The starting design is a 63-residue minibinder that lays two helices against a PIN domain-containing protein from Oceanospirillales.

Target sequence: MSGSYLLDTNVFINAIRHQLQLPAAHYVYSVITELELLGFPGLASEEEHAIQMVLGQLTRVDLDPQVRAETIRVRRSSHMKLPDSIICASALVTAATLVTDDARLAQKYVGDVISLDALLNRD

Starting binder: MKSESFLEALLSWIINLAEARSRYALERGEATSEEARDAIQAIMREAQAILEAFLRAREEEER

This is the structural model for those sequences.
């Protein structure tokens, strides 16, 4: 059975821009991705509404006490920047596979990680 | 292929995402085919309304 996947923000943007068809699966997102997308300077209100529609199709991983504790652990053990630590912690707490094309992040992450291309080619 | 604005890409992709989510729900027995179709149609209507509002606002700003 397909598990859950967490896309980092750049994978999100690339999937949108290239109109990529994601496999049938459960998708979650970090509050970091929400903030990065909605906080973009100069975002039109229609773009904001469309982003909210996209996120409404997915499950948000909040910065609850469990995610915060895991963020602290990840940050101490891996020397990651804070946003990356929150993304990784969100994936770990939800047992999701992290989807990223950032080789440095993929190298530091201790859970299951794949590239966007690997996600699209799951057969 | 036509170049699309980011908004147009977002609205087109949410339909692709809704289709993927509907297939997942159907595979798990969490939705009927009728429910999945209705959900996708609702998203398509809302996406079209957003696009139309954006195009009207842009035309007014470009005058």
């Amino acid at each position: 059975m397909s598990g859950s996947y967490l896309l980092d923000t750049n994978v999100f943007i690339n999937a949108i821009r290239h109109q990529l068809q994601l496999p049938a699966a459960h998708y979650v997102y970090s509050v970091i991705t929400e903030l990065e997308l909605l906080g973009f300077p100069g975002l039109a209100s229609e773009e904001e509404h469309a982003i909210q529609m996209v996120l409404g199709q997915l499950t948000r991983v909040d910065l609850d006490p469990q995610v915060r504790a895991e963020t602290i652990r990840v940050r101490r053990s891996s020397h990651m920047k804070l946003p990356d630590s929150i993304i990784c912690a969100s994936a770990l707490v939800t047992a999701a596979t992290l989807v990223t094309d950032d080789a440095r992040l993929a190298q530091k992450y201790v859970g299951d990680v794949i590239s966007l291309d690997a996600l699209l080619n799951r057969d | 292929m036509k170049s699309e604005s980011f908004l147009e890409a977002l609205l087109s992709w949410i339909i692709n995402l809704a289709e993927a989510r509907s297939r997942y729900a159907l595979e798990r027995g969490e939705a009927t085919s009728e429910e999945a179709r209705d959900a996708i149609q609702a998203i398509m209507r809302e996406a079209q309304a957003i696009l139309e509002a954006f195009l009207r606002a842009r035309e007014e700003e470009e005058r």

The first helix makes most of the contacts. Its Leu10, Trp13, Ile14 and Leu17 cover a largely hydrophobic target surface that includes Ile16, Leu22, Val54 and Leu58, while its Tyr24 reaches the target's Ala24, Ala25 and His26. The second helix rests along the target helix running from Glu46 to Gln57. All structures and binding outcomes here are computed predictions, not experimental measurements.

## Round 1: positions 13, 14 and 17

The binder gets tyrosine in place of Trp13, tryptophan in place of Ile14 and glycine in place of Leu17. Trp13 hydrogen-bonds to the target backbone at Ala15 and Leu20, while the other two cover target Met53, Val54, Gln57 and Leu58.

Against the starting design, predicted binding is judged worse. Tyr13 loses those hydrogen bonds, Trp14 reaches target Gln57, and Gly17 gives up target Leu58. Glycine probably leaves a gap and may loosen the helix.

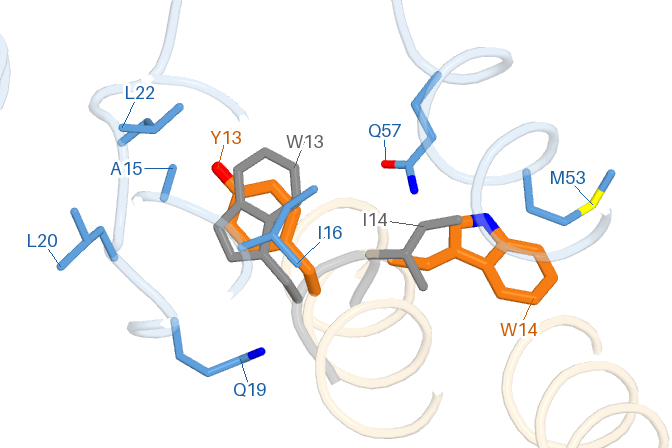
Tyrosine in place of Trp13 and tryptophan in place of Ile14 near target Ile16, Leu22 and Met53, with old side chains gray, new ones orange and target residues blue. The close-ups each come from a single predicted structure, whose polar contacts are dashed; only those that persist from model to model count as bonds in the text.

## Round 2: positions 7, 9 and 23

This round puts arginine in place of Leu7, phenylalanine in place of Ala9 and tryptophan in place of Arg23. Leu7 touches target Glu46 and Glu47, Ala9 target Ile16 and Gln19, and Arg23 target Ala24.

The variant is predicted to associate far less readily than the start. No reliable pose emerges, so contacts cannot explain why.

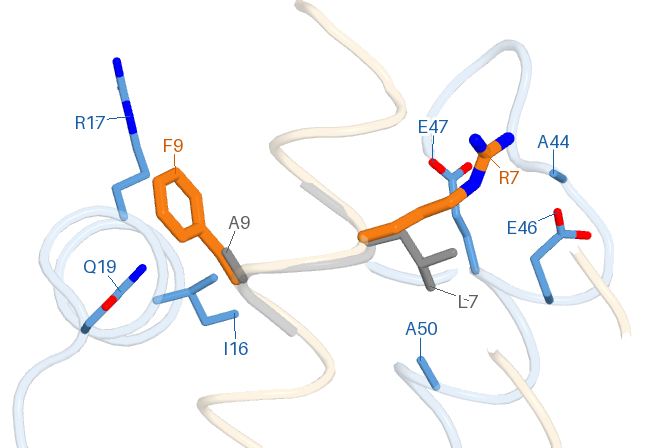
Arginine in place of Leu7 and phenylalanine in place of Ala9, near target Ile16, Gln19, Glu46 and Glu47.

## Round 3: positions 7, 21 and 27

Next come glutamine in place of Leu7, alanine in place of Arg21 and phenylalanine in place of Glu27. Leu7 lies against the target's glutamates, Arg21 hydrogen-bonds to target Gln57, and Glu27 grazes target Ala24.

Predicted binding moves sharply downward. The binder's placement is uncertain, though losing Arg21's hydrogen bond may contribute.

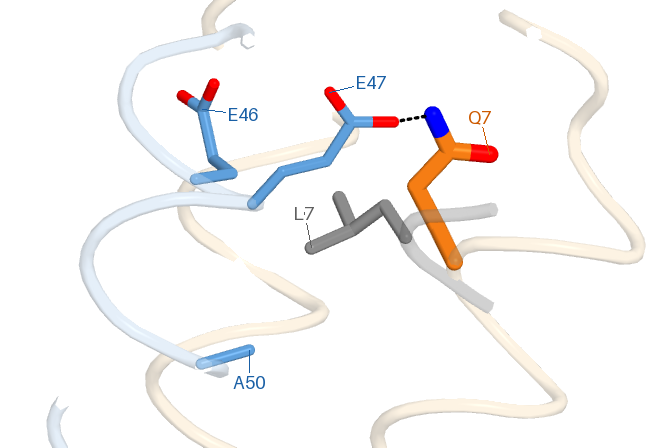
Glutamine in place of Leu7, beside target Glu46, Glu47 and Ala50.

## Round 4: positions 6, 9 and 21

The swaps are tryptophan in place of Phe6, serine in place of Ala9 and alanine in place of Arg21. The first two originals touch target Ile16, and the third target Gln57.

Together they are predicted to disfavor complex formation, leaving the start as the current lead. Trp6 adds target Glu47, but Ser9 leaves target Ile16 and Ala21 makes no lasting contact. The losses plausibly outweigh the gain.

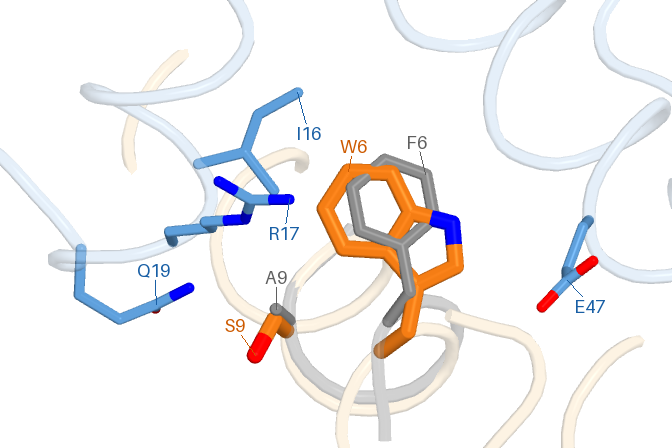
Tryptophan in place of Phe6 and serine in place of Ala9, near target Ile16, Gln19 and Glu47.

## Round 5: positions 7, 21 and 43

This variant has serine in place of Leu7, beside the target's glutamates, plus phenylalanine in place of Arg21 and arginine in place of Ile43, where both originals touch target Gln57.

Swap these in and the binder is expected to end up far weaker. With no dependable pose, disruption around target Gln57 is only a guess.

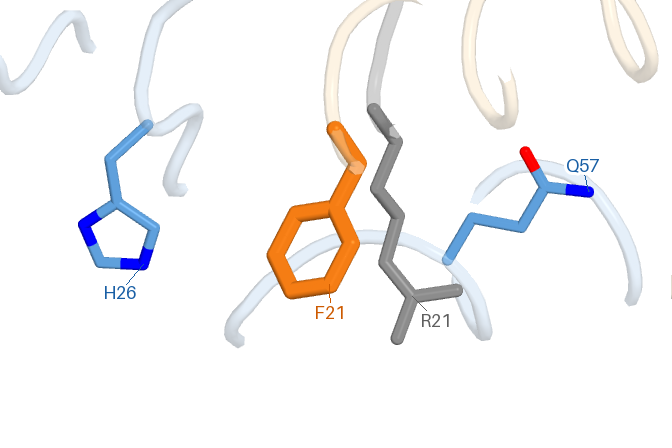
Phenylalanine in place of Arg21, near target His26 and Gln57.

## Round 6: positions 2, 13 and 20

The binder takes glycine in place of Lys2, phenylalanine in place of Trp13 and serine in place of Ala20. Lys2 has no stable contact, Trp13 sits among target Ala15, Ile16, Leu22 and Val54, and Ala20 skims the target loop around Leu22.

Modelled binding is judged far better, and this variant becomes the current lead. Phe13 keeps those hydrophobic neighbors without tryptophan's hydrogen bonds, and Gly2 stays uninvolved. Ser20 hydrogen-bonds to target Gln21 and the Leu22 backbone, while binder Ser12 and Asn16 take over from Ala9 in bonding to target Gln19. The smaller ring may let the helix settle against this loop, though no swap can be credited alone.

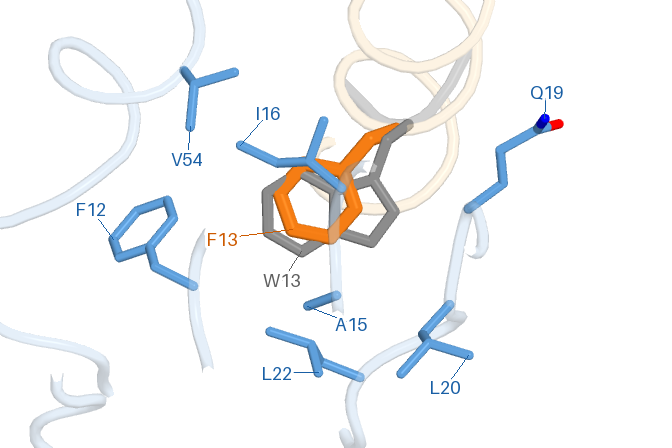
Phenylalanine in place of Trp13, among target Ala15, Ile16, Leu22 and Val54.

## Round 7: positions 6, 14 and 17

Onto that lead go tryptophan in place of Phe6, leucine in place of Ile14 and methionine in place of Leu17. Phe6 now touches target Ile16 and Glu47, and the other two lie around target Val54 and Gln57.

The variant is predicted to associate more readily, so all three swaps join the current lead. Trp6 adds target Arg17, Leu14 covers target Met53, Val54 and Gln57, and Met17 reaches target Leu22 and Tyr27 while keeping Leu58. A broader ring and a longer, flexible chain probably fill the surface more completely.

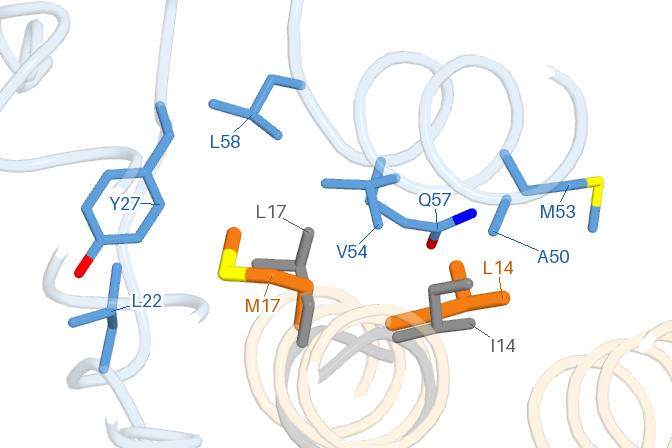
Methionine in place of Leu17 and leucine in place of Ile14, near target Leu22, Tyr27, Val54 and Gln57.

## Round 8: positions 7, 12 and 43

This round tries glutamine in place of Leu7, threonine in place of Ser12 and valine in place of Ile43. Leu7 meets the target's glutamates, Ser12 hydrogen-bonds to target Gln19, and Ile43 brushes target Met53 and Gln57.

Predicted binding shows no clear movement, so the lead stays. Gln7 gains a hydrogen bond to target Glu47, while Thr12 touches target Gln19 without one. These small changes may cancel.

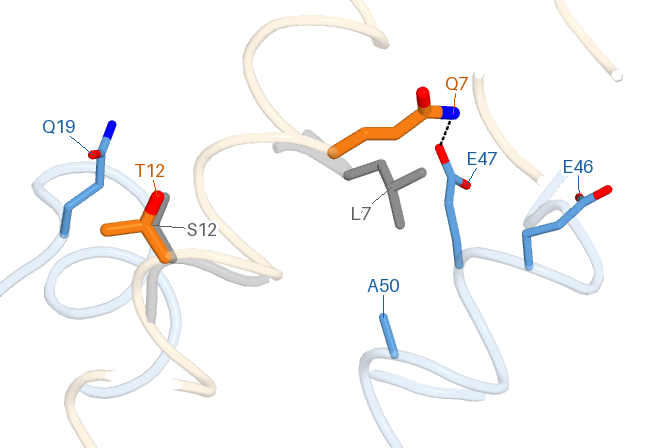
Glutamine in place of Leu7 and threonine in place of Ser12, near target Gln19, Glu46 and Glu47.

## Round 9: positions 1, 12 and 50

Here the binder has proline in place of Met1, threonine in place of Ser12 and leucine in place of Ile50. Met1 has no regular partner, Ser12 bonds to target Gln19, and Ile50 rests on target Glu46 and His49.

By prediction, the set likely leaves complex formation about unchanged, and it is not kept. Pro1 finds target Phe40, Leu50 adds target Ala50, and Thr12 again lacks serine's hydrogen bond. Contacts from a chain end may be too mobile to add much.

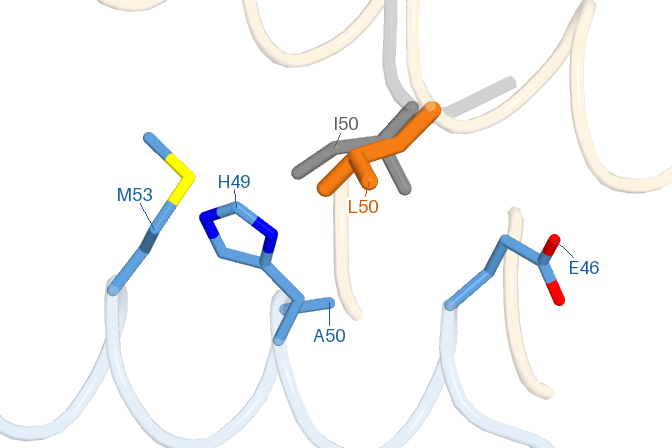
Leucine in place of Ile50, near target Glu46, His49 and Ala50.

## Round 10: positions 20, 24 and 50

The swaps are threonine in place of Ser20, phenylalanine in place of Tyr24 and leucine in place of Ile50. On the target, the originals respectively meet Gln21 and Leu22, Ala24 through His26, and Glu46 and His49.

Swap these in and the design is expected to bind much like the current lead, which stays. Thr20 keeps the bond to target Leu22 but trades Gln21 for Tyr27. Phe24 retains tyrosine's contacts, suggesting that the ring matters more than its hydroxyl.

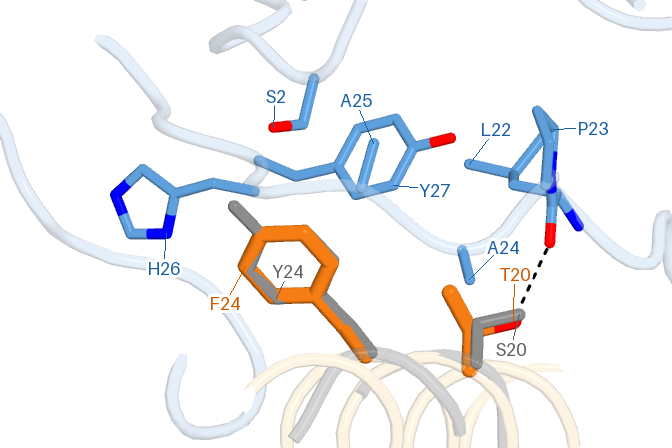
Threonine in place of Ser20 and phenylalanine in place of Tyr24, along target Leu22 through Tyr27.

## Round 11: positions 7, 9 and 14

Next come valine in place of Leu7, isoleucine in place of Ala9 and phenylalanine in place of Leu14. Leu7 touches the target's glutamates, Ala9 target Ile16, and Leu14 target Met53, Val54 and Gln57.

Computed binding is judged far worse than the current lead's. All three positions keep their partners, but binder Phe13 loses target Leu22 and binder Asn16 stops packing against target Leu20. Extra bulk may shift the helix, though the contacts hardly explain so large a drop.

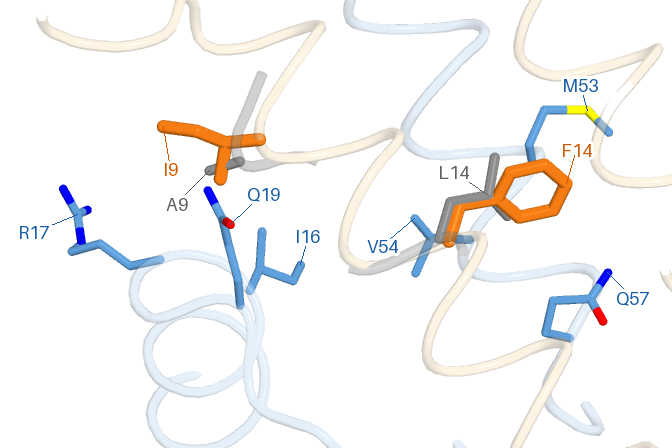
Phenylalanine in place of Leu14 and isoleucine in place of Ala9, near target Ile16, Met53 and Val54.

## Round 12: positions 10, 13 and 21

This variant carries phenylalanine in place of Leu10, tryptophan in place of Phe13 and methionine in place of Arg21. Leu10 and Phe13 cover the target around Ile16, Ile51 and Val54, and Arg21 bonds to the backbone of target Gly56.

It is predicted to associate far less readily than the current lead. No trustworthy arrangement results, but two enlarged side chains could overcrowd the center, and methionine cannot donate arginine's hydrogen bond.

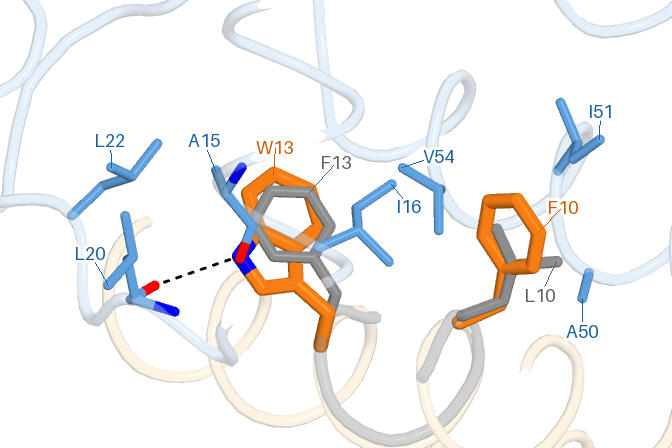
Tryptophan in place of Phe13 and phenylalanine in place of Leu10, among target Ile16, Leu22, Ile51 and Val54.

## Round 13: positions 28, 43 and 54

The binder gets leucine in place of Arg28, arginine in place of Ile43 and tryptophan in place of Phe54. Arg28 has no persistent contact, Ile43 skims target Met53 and Gln57, and Phe54 leans on target Glu46.

Predicted binding heads steeply downward. Neither Leu28 nor Trp54 engages the target, Arg43 only grazes it, and binder Ile50 loses target Glu46. The second helix may be less well seated.

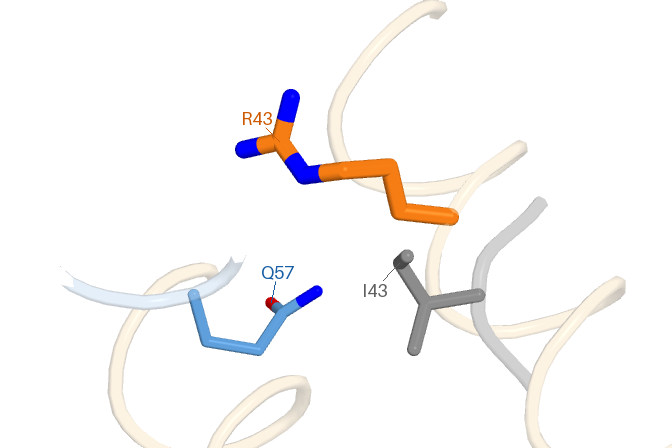
Arginine in place of Ile43 near target Gln57, with the old binder overlaid on the new pose.

## Round 14: positions 6, 11 and 50

This round puts tyrosine in place of Trp6, valine in place of Leu11 and histidine in place of Ile50. Trp6 spans target Ile16, Arg17 and Glu47, Leu11 brushes target Ala50, and Ile50 meets target Glu46 and His49.

The combination is expected to strongly disfavor complex formation. Tyr6 loses target Arg17 and Val11 falls out of contact, although His50 bonds to the backbone of target Glu46. These modest changes leave the drop largely unexplained, but valine's weaker preference for helices may contribute.

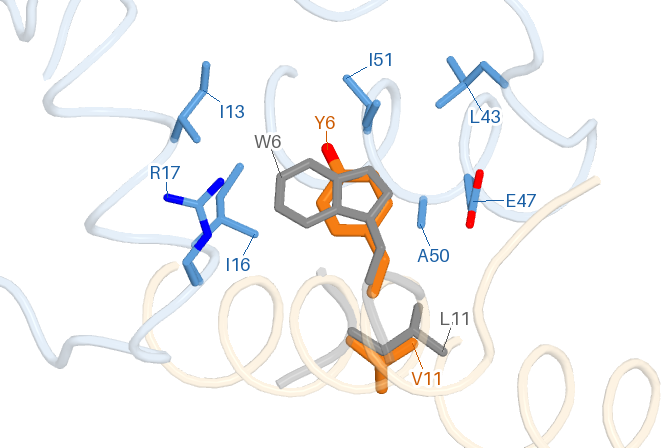
Tyrosine in place of Trp6 and valine in place of Leu11, near target Ile16, Arg17, Glu47 and Ala50.

## Round 15: positions 7, 24 and 53

The swaps are glutamine in place of Leu7, aspartate in place of Tyr24 and isoleucine in place of Ala53. Tyr24 covers target Ala24 through His26, while the other two sit by target Glu46.

Make these swaps and the binder ends up weaker in the prediction. Gln7 bonds to target Glu47 and Ile53 meets target Glu46, but Asp24 misses target His26. Since Gln7 appears tolerated in round 8, the lost ring is a likelier cause.

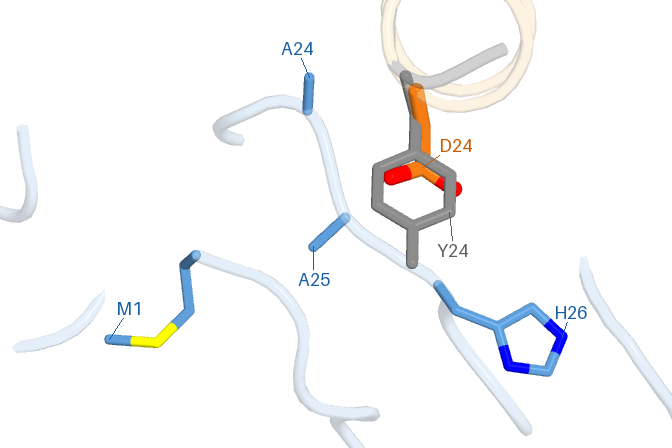
Aspartate in place of Tyr24, near target Ala24, Ala25 and His26.

## Round 16: positions 10, 18 and 20

Here the binder has tyrosine in place of Leu10, leucine in place of Ala18 and methionine in place of Ser20. Leu10 nestles among target Ile16, Glu47, Ala50 and Ile51, Ala18 grazes target Gln57, and Ser20 bonds to target Gln21 and Leu22.

Modelled binding is judged far worse. Tyr10 keeps leucine's neighbors and Leu18 presses on target Gln57, while Met20 exchanges its hydrogen bonds for contact with target Ala24 and Tyr27. Lost polar anchoring and crowding at position 10 are both plausible causes.

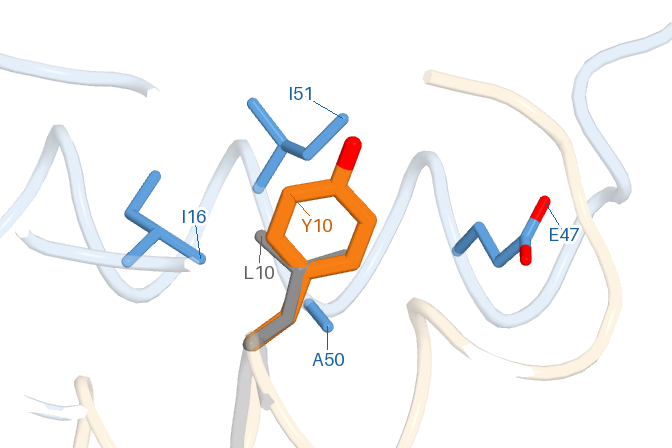
Tyrosine in place of Leu10, among target Ile16, Glu47, Ala50 and Ile51.

## Round 17: positions 5, 7 and 50

Next come lysine in place of Ser5, glutamine in place of Leu7 and leucine in place of Ile50. Ser5 has no settled contact, and the other two both touch target Glu46.

The variant is predicted to associate about as readily as the current lead, which stays. Lys5 remains unengaged, Gln7 bonds to target Glu47, and Leu50 sits on target His49 and Ala50. These edge positions seem to accept such alternatives.

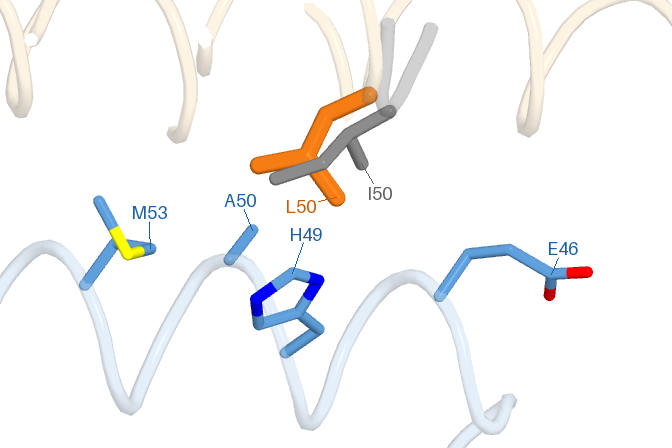
Leucine in place of Ile50, beside target His49, Ala50 and Met53.

## Round 18: positions 16, 46 and 57

The binder takes arginine in place of Asn16, glutamine in place of its own Glu46 and arginine in place of Ala57. Asn16 bonds to the target backbone at Gln19 and Leu20, binder Glu46 touches target Met53, and Ala57 skims target Glu46.

Predicted binding stays roughly level, and the lead is unchanged. Gln46 keeps target Met53 and Arg57 forms a salt bridge with target Glu46, but Arg16 loses those backbone bonds. The new charge pair may merely offset a looser hold on the loop.

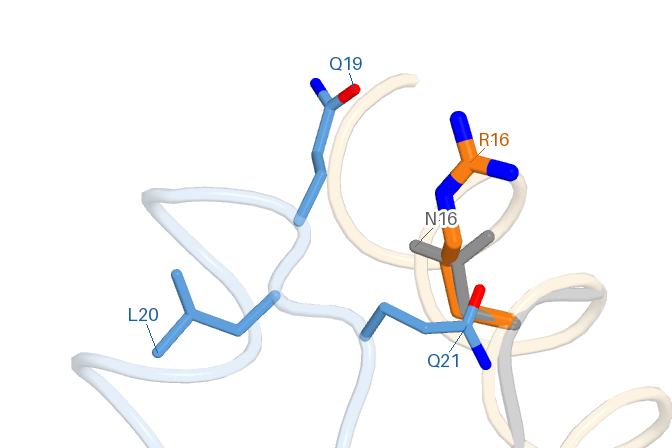
Arginine in place of Asn16, beside target Gln19, Leu20 and Gln21.

## What this target wants

The best design is the round 7 lead, carrying Gly2, Trp6, Phe13, Leu14, Met17 and Ser20. Its interface is confidently modelled, and its predicted binding is far better than the start's.

Final binder: MGSESWLEALLSFLINMAESRSRYALERGEATSEEARDAIQAIMREAQAILEAFLRAREEEER

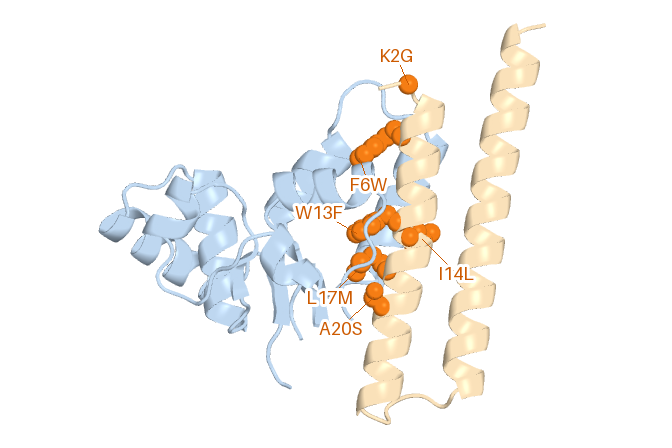
The whole final complex, with the target pale blue, the binder pale orange and side chains that differ from the start as orange spheres.

The predictions favor a carefully sized hydrophobic stripe on the binder's first helix: Trp6 over target Ile16 and Arg17, Leu10 against target Ile51, Phe13 between target Leu22 and Val54, Leu14 on target Met53, and Met17 reaching target Tyr27. Alongside it, they favor small polar side chains at 12, 16 and 20 that hydrogen-bond to the target loop from Gln19 to Leu22. Arginine at 21 and an aromatic ring at 24 complete the interface.

The binder's edges look more forgiving, with glutamine at 7, valine at 43 and leucine at 50 all appearing in variants of similar predicted strength. The predictions disfavor designs with aromatic rings at 10 or 14, glycine at 17, aspartate at 24, arginine at 43, or replacements for Ala9 or Arg21. Because the swaps always come in groups, each of these single-position preferences remains an inference.